A surface that mixes exposed leucines with charged side chains asks two things of a binder: cover the greasy patches, and leave the nearby charges either paired or in water. That was the problem posed by this mostly helical site on Rap guanine nucleotide exchange factor 1 (epac-1) from Caenorhabditis elegans.

The target sequence: CGYSVMAGKAEKILEYVLETRIDALGDDISELDVFVEDFILTHDAFMPDNTVCNFLKSYYFRTPYRATRDSITDSCTEEVRCKRRVVQFVYVWCSLLRVNFFLNPVTNSFVEELFCHVIDDRKRLGGMEDILTRIGSIR

The starting design, a 118-residue minibinder: VPEEVIKLWEEALRLDPEDPMALMRLARAYLGKGQHDRALDVLEKALSIDPDDPYVWYFMGYVYRRMGRLEKAAEHFERAVELAPDDELYLKFLAMVYEELGRKEEAEKLYRRARELK

Backbone model:
Amino acid sequence: CGYSVMAGKAEKILEYVLETRIDALGDDISELDVFVEDFILTHDAFMPDNTVCNFLKSYYFRTPYRATRDSITDSCTEEVRCKRRVVQFVYVWCSLLRVNFFLNPVTNSFVEELFCHVIDDRKRLGGMEDILTRIGSIR
Amino acid sequence: VPEEVIKLWEEALRLDPEDPMALMRLARAYLGKGQHDRALDVLEKALSIDPDDPYVWYFMGYVYRRMGRLEKAAEHFERAVELAPDDELYLKFLAMVYEELGRKEEAEKLYRRARELK
């Protein structure tokens, strides 16, 4: 995976959350994960909303490359996985903050932007239906 | 950086002392700094404005849990569940705290209720 220039520790923590904690939830994203909950409820103190959204957008569009026996299939699978991680994180984010998530114009606008990206990506990527359902359930 | 966030929301509260978003943002900022007592003070203010807001009760429970005050956390989560008995989030947090208190049967009952709401 490529890296953007990071603002230090906060972006590395969010990347860890996406790649480890969100993945560990699998299809049952409603289960509690104390680390994810702590990050979401406290991030405002060290990582502003727009910084979180910018990182998530960057991560959403990653196209990881792996040297494997079928790199095209593996690349598409990993691309979709990055998108799933972001949408699953946003789902947890709004679930924990409730109305405070939607009253915040930064996060509310990000959900609308992300929804449009998912619709566009569905046109060229298979495996996006669960992601579309999840982002649609947020709004 | 955290001090600037706190100053921002403190200024918003001087302009509108009952702004529920500013109160919650300030409470979150204090929680992020580990200033649990200050977070609770702000949340008490939010409760004085709307004592039947289950989200504020839930958030106070979360703060008490971060402090290690598990019985207090349970009390506040219980109030949130009373106010919103079919809310999956509040049921799961109460169950989690019951588990931490060693009340495993009560926790499992709440986890089952939360699963049935999906």

All structures and binding effects described here were predicted, and none was measured. Each variant was built on the best design so far, the incumbent, and compared with it.

The first variant, Y58F, removed the hydroxyl from a tyrosine in binder helix 4 that only grazed the target's Leu41 and Leu96. The substitution was predicted to be neutral for affinity, and the starting design stayed. Phe58 made no consistent contact with the target, suggesting that the hydroxyl had contributed little.

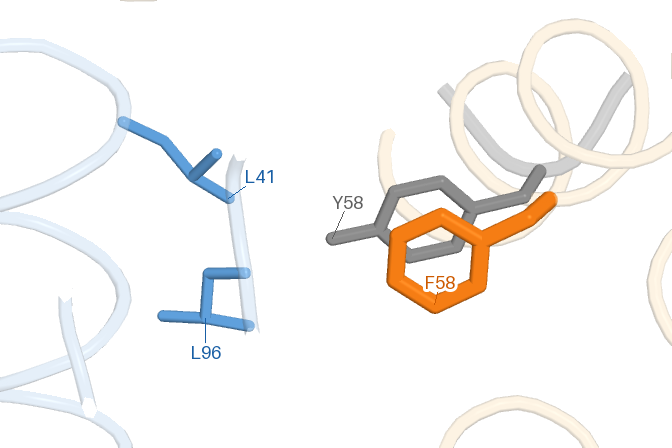
Y58F beside target Leu41 and Leu96, with the old side chain in gray, the new one in orange and target residues in blue. Only one of the repeated predictions is pictured each time, with dashes for its possible hydrogen bonds; the text follows the consensus of the predictions, so the two can differ.

R25D reversed a charge in binder helix 2, where Arg25 formed salt bridges with the target's Asp44 and Asp49. It weakened predicted affinity and was dropped. The variant could not be placed reliably on the target, plausibly because it brought a carboxylate toward an already negative patch.

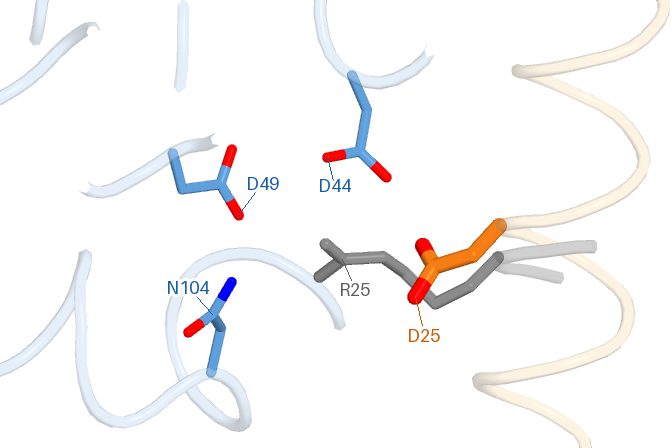
R25D with target Asp44, Asp49 and Asn104.

Y58W put a larger ring in place of the tyrosine that skimmed the target's Leu41 and Leu96. Afterward, the binder was expected to hold on far more tightly, and this variant became the incumbent. Trp58 rested against both leucines. Its fused rings probably spanned a gap that neither tyrosine nor phenylalanine could fill.

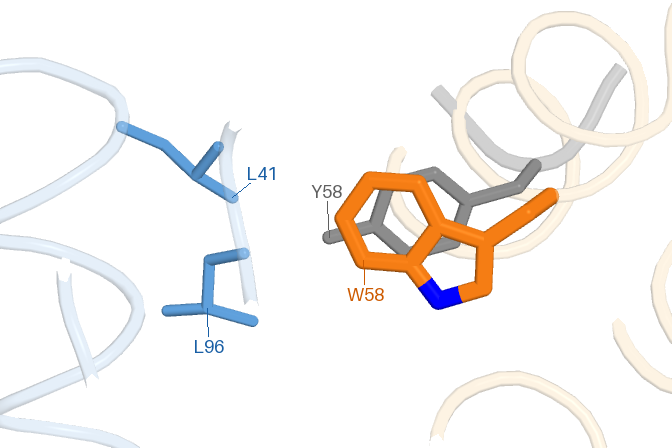
Y58W with target Leu41 and Leu96.

W58K exchanged that tryptophan, seated on the two target leucines, for lysine. In predicted binding it fell far below the incumbent, so Trp58 stayed. No trustworthy bound arrangement emerged. A slender, charged side chain was presumably a poor cover for a patch that suited a broad nonpolar face.

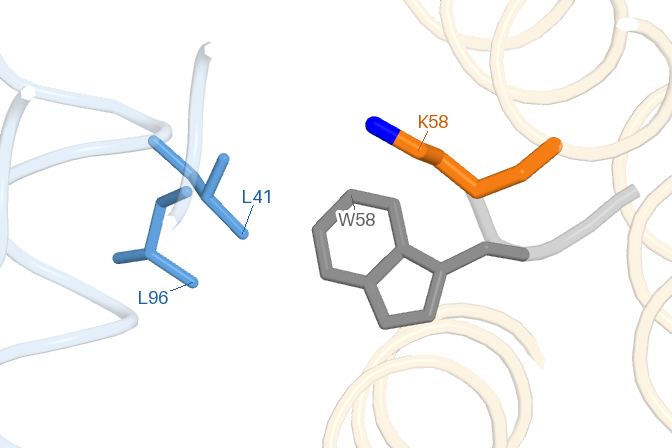
W58K with target Leu41 and Leu96.

G32L and F93P came together. Binder Gly32, in helix 2, lay just within reach of the target's Thr42, while Phe93, in helix 6, leaned on the target's Leu32, Glu37 and Leu96. The pair sharply reduced predicted affinity and was discarded, with the binding geometry left uncertain. Proline could have disrupted the helix as well as removing an aromatic contact, and leucine could have crowded the space around the former glycine. Their shares of the loss could not be separated.

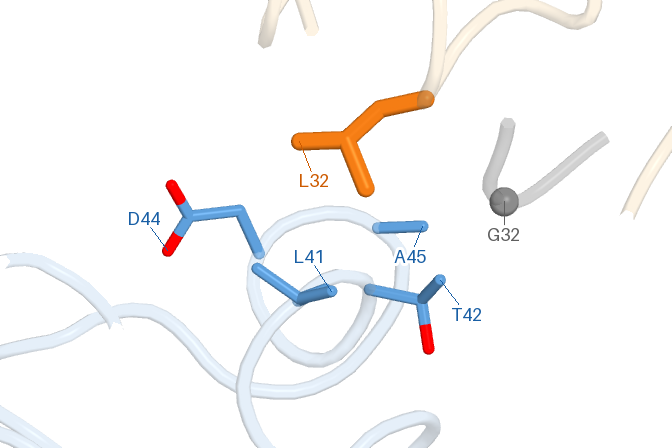
G32L with target Leu41, Thr42, Asp44 and Ala45.

Another pair was V5H and Y62L. Binder Val5, in helix 1, touched the target's Asp44. Tyr62, in helix 4, lay against the target's Glu37 and Leu41 and hydrogen-bonded to both the side chain and backbone of its Asp38. Modelled affinity weakened, and neither substitution was kept. His5 added a hydrogen bond to the Asp44 backbone, but Leu62 retained only Leu41, which the binder's Trp58 and Phe59 no longer touched. The losses along helix 4 may have outweighed the gain, though neither change was tested alone.

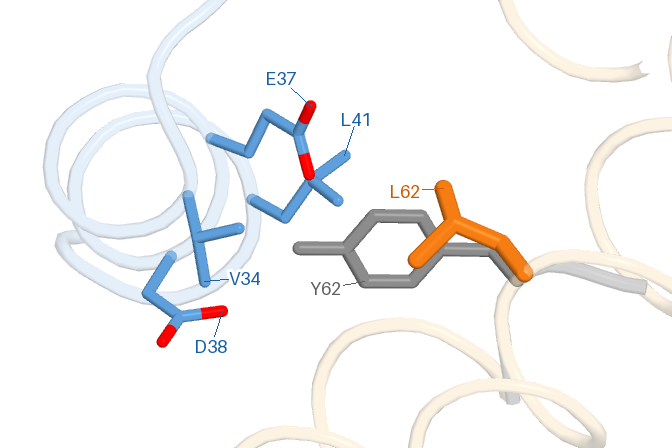
Y62L with target Val34, Glu37, Asp38 and Leu41.

V1D and V5R placed charges near the binder's N terminus, where Val1 brushed the target's Ala45 and Val5 met its Asp44. With both in place, the binder was predicted to grip more tightly, making this the new incumbent. Asp1 found no lasting partner, whereas Arg5 kept the contact with Asp44 and added a salt bridge to it. That pairing offered a plausible explanation, although a contribution from Asp1 could not be excluded.

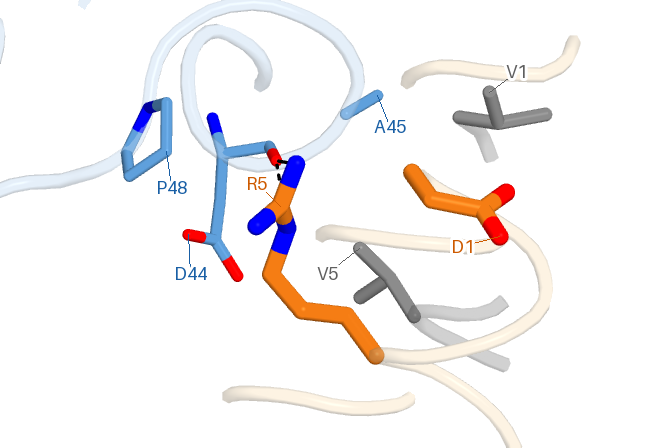
V5R and V1D with target Asp44, Ala45 and Pro48.

P2F, R28F and M96W introduced aromatics into binder helices 1, 2 and 6. Pro2 had touched the target's Ala45, and Met96 its Leu32. Arg28 had hydrogen-bonded to the target backbone at Ile40 and Leu41 while lying against Leu41 and Leu97. The set roughly matched the incumbent in computed binding and was not adopted.

On the target, Phe2 now reached Asp44 and Ala45, Phe28 covered Leu41, Leu97 and Asn100, and Trp96 stayed on Leu32. Binder Arg65 gained a salt bridge to target Glu37, while binder Arg25 lost its bridges. The new contacts may simply have offset the lost polar ones.

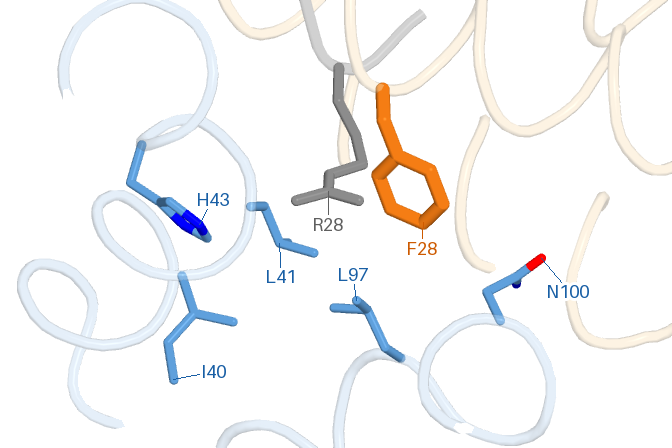
R28F with target Ile40, Leu41, His43, Leu97 and Asn100.

K92M replaced a lysine in binder helix 6 that hydrogen-bonded to the backbone of the target's Ser30 and lay along that serine and Leu32. The substitution greatly reduced predicted affinity and was rejected. There was no dependable model of the complex to inspect. Methionine has a similar shape but cannot donate that hydrogen bond, so the charged amine may have been anchoring this target loop.

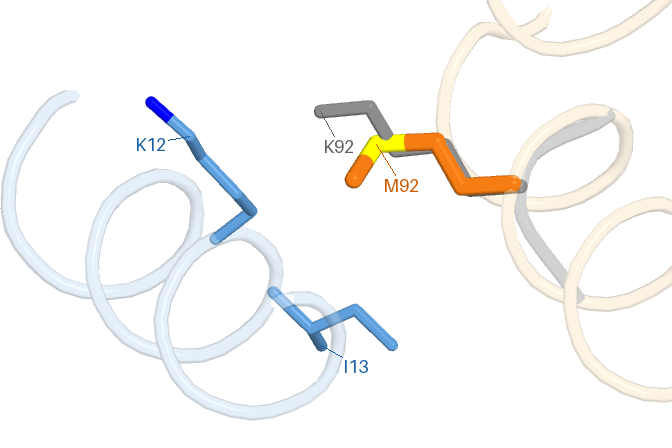
K92M, with the old binder laid onto the new pose and target Lys12 and Ile13 drawn.

Y55K changed a tyrosine in binder helix 4 that nestled against the target's Leu96, Leu97 and Arg98 and hydrogen-bonded to the Leu96 backbone. Computed affinity weakened drastically, and Tyr55 was retained. Where the variant would sit was unclear. Lysine likely gave up the ring's fit against the leucines while bringing a positive charge close to Arg98.

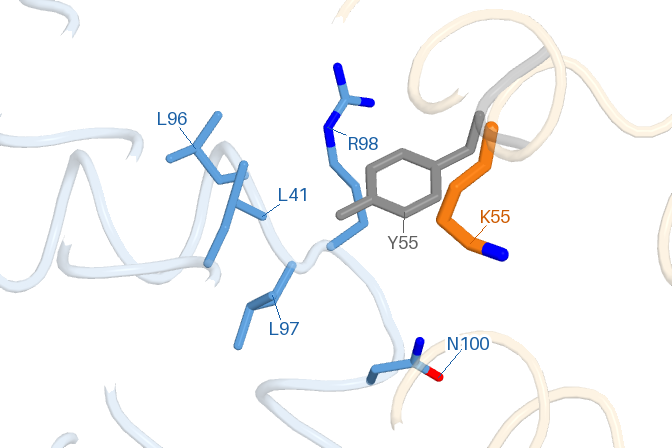
Y55K with target Leu41, Leu96, Leu97, Arg98 and Asn100.

M21F, M24W and M96R replaced three binder methionines. In helix 2, Met21 touched the target's Leu103 and Asn104, and Met24 its Asn100. In helix 6, Met96 touched its Leu32. The resulting binder was expected to hold the target more tightly, and all three substitutions were carried forward.

Phe21 extended its reach to target Asn100, and Trp24 to target Leu97. Arg96 shifted onto the target's Val34 and formed a salt bridge with its Glu37. Meanwhile, binder Arg28 traded its nonpolar leucine contacts for a hydrogen bond to target His43, and binder Phe59 lost touch with target Leu41. Broader aromatic coverage and the new charge pair could both have helped.

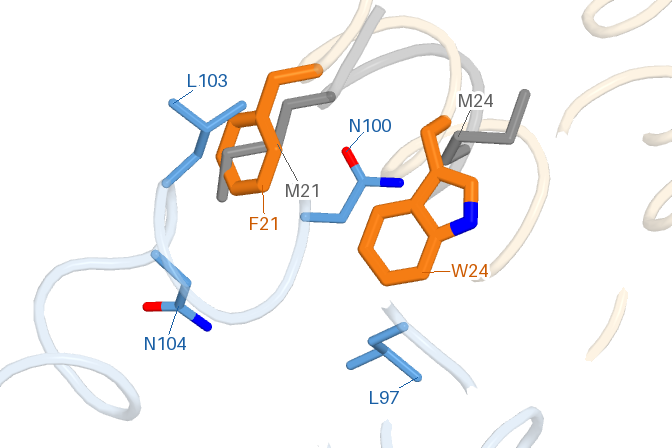
M21F and M24W with target Leu97, Asn100, Leu103 and Asn104.

R65F altered an arginine in binder helix 4 that made only glancing contact with the target's Val34. In the prediction it slightly underperformed the incumbent and was set aside. Phe65 settled on nothing in the target. Binder Trp58 also lost contact with target Leu96, and binder Arg66 lost its salt bridge to target Asp38, so the small cost may have been indirect.

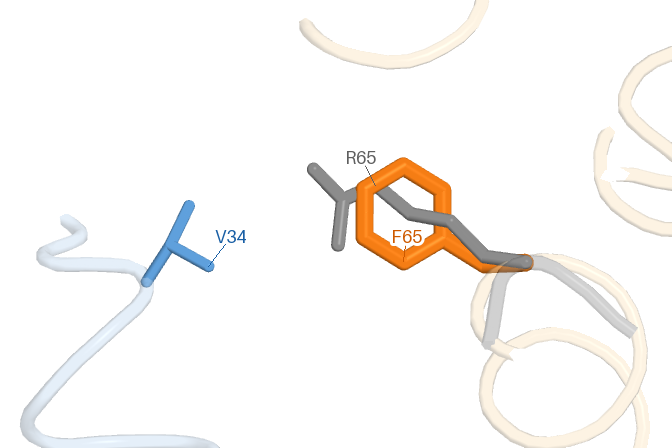
R65F with target Val34.

R96Y swapped out the binder arginine that lay on the target's Val34 and paired with its Glu37. The substitution reduced predicted affinity, so Arg96 stayed. Tyr96 touched the target's Leu32 and Val34 but could not replace the salt bridge. Bridges from binder Arg5 and Arg25 to target Asp44, and from binder Arg66 to target Asp38, also disappeared. Position 96 seemed better served by a positive charge than by a ring, though those distant losses may have mattered too.

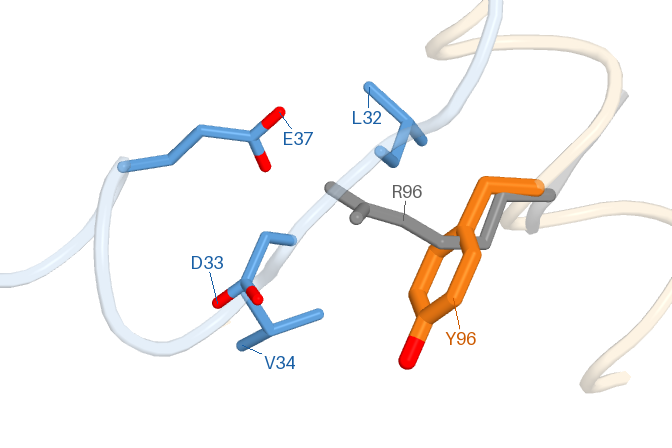
R96Y with target Leu32, Asp33, Val34 and Glu37.

W24T shortened the side chain in binder helix 2 that covered the target's Leu97 and Asn100. It weakened modelled affinity, and Trp24 was kept. Thr24 scarcely reached Asn100, binder Phe21 lost target Asn104, and binder Arg28 lost its bond to target His43. Threonine was probably too short to span the space the tryptophan had occupied.

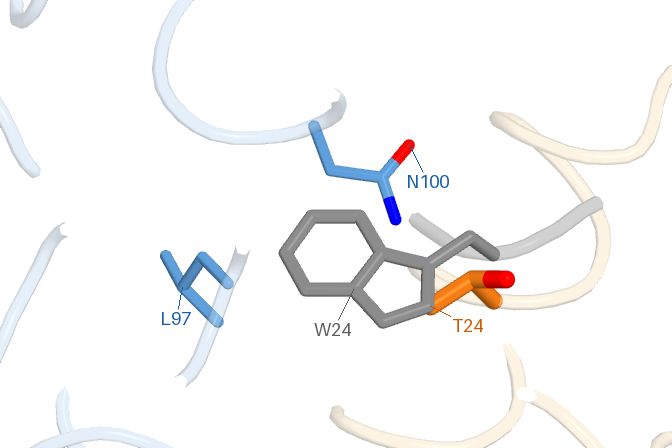
W24T with target Leu97 and Asn100.

The best design overall carried V1D, V5R, M21F, M24W, Y58W and M96R. It was predicted to bind far better than the start, and its interface was modelled with confidence.

Its sequence: DPEERIKLWEEALRLDPEDPFALWRLARAYLGKGQHDRALDVLEKALSIDPDDPYVWWFMGYVYRRMGRLEKAAEHFERAVELAPDDELYLKFLARVYEELGRKEEAEKLYRRARELK

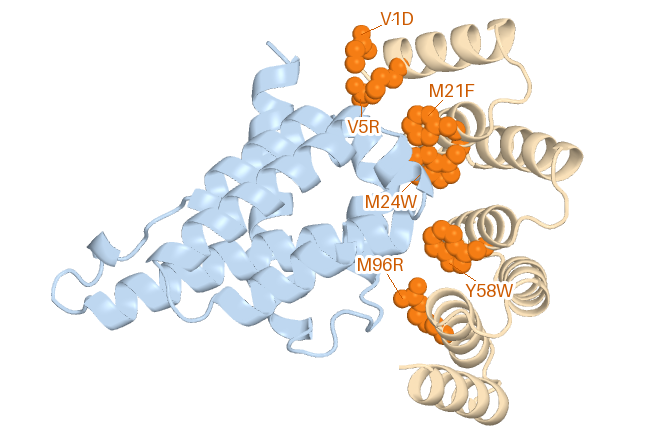
The whole final complex, with the target in pale blue, the binder in pale orange and side chains that differ from the start as orange spheres.

Taken together, the predictions favored broad aromatic side chains over the target's leucines. The clearest cases were binder Trp58 on Leu41 and Leu96, Tyr55 along Leu96 to Arg98, and Trp24 on Leu97 and Asn100. The binder's Phe21, Tyr62 and Phe93 fitted the same pattern, though those positions were changed only alongside others.

Around that core, the predictions favored long, positive side chains on the binder: Arg5 and Arg25 facing the target's Asp44 and Asp49 patch, Arg96 facing its Glu37, and Lys92 bonding to its Ser30 backbone. They disfavored an acid at binder position 25, lysine at 55 or 58, a short side chain at 24, and removal of the charge at 92 or 96. Proline within helix 6 was suspect as well, on less direct evidence. Added rings brought no automatic benefit, and looked most useful where they reached nonpolar surface without displacing a salt bridge or hydrogen bond.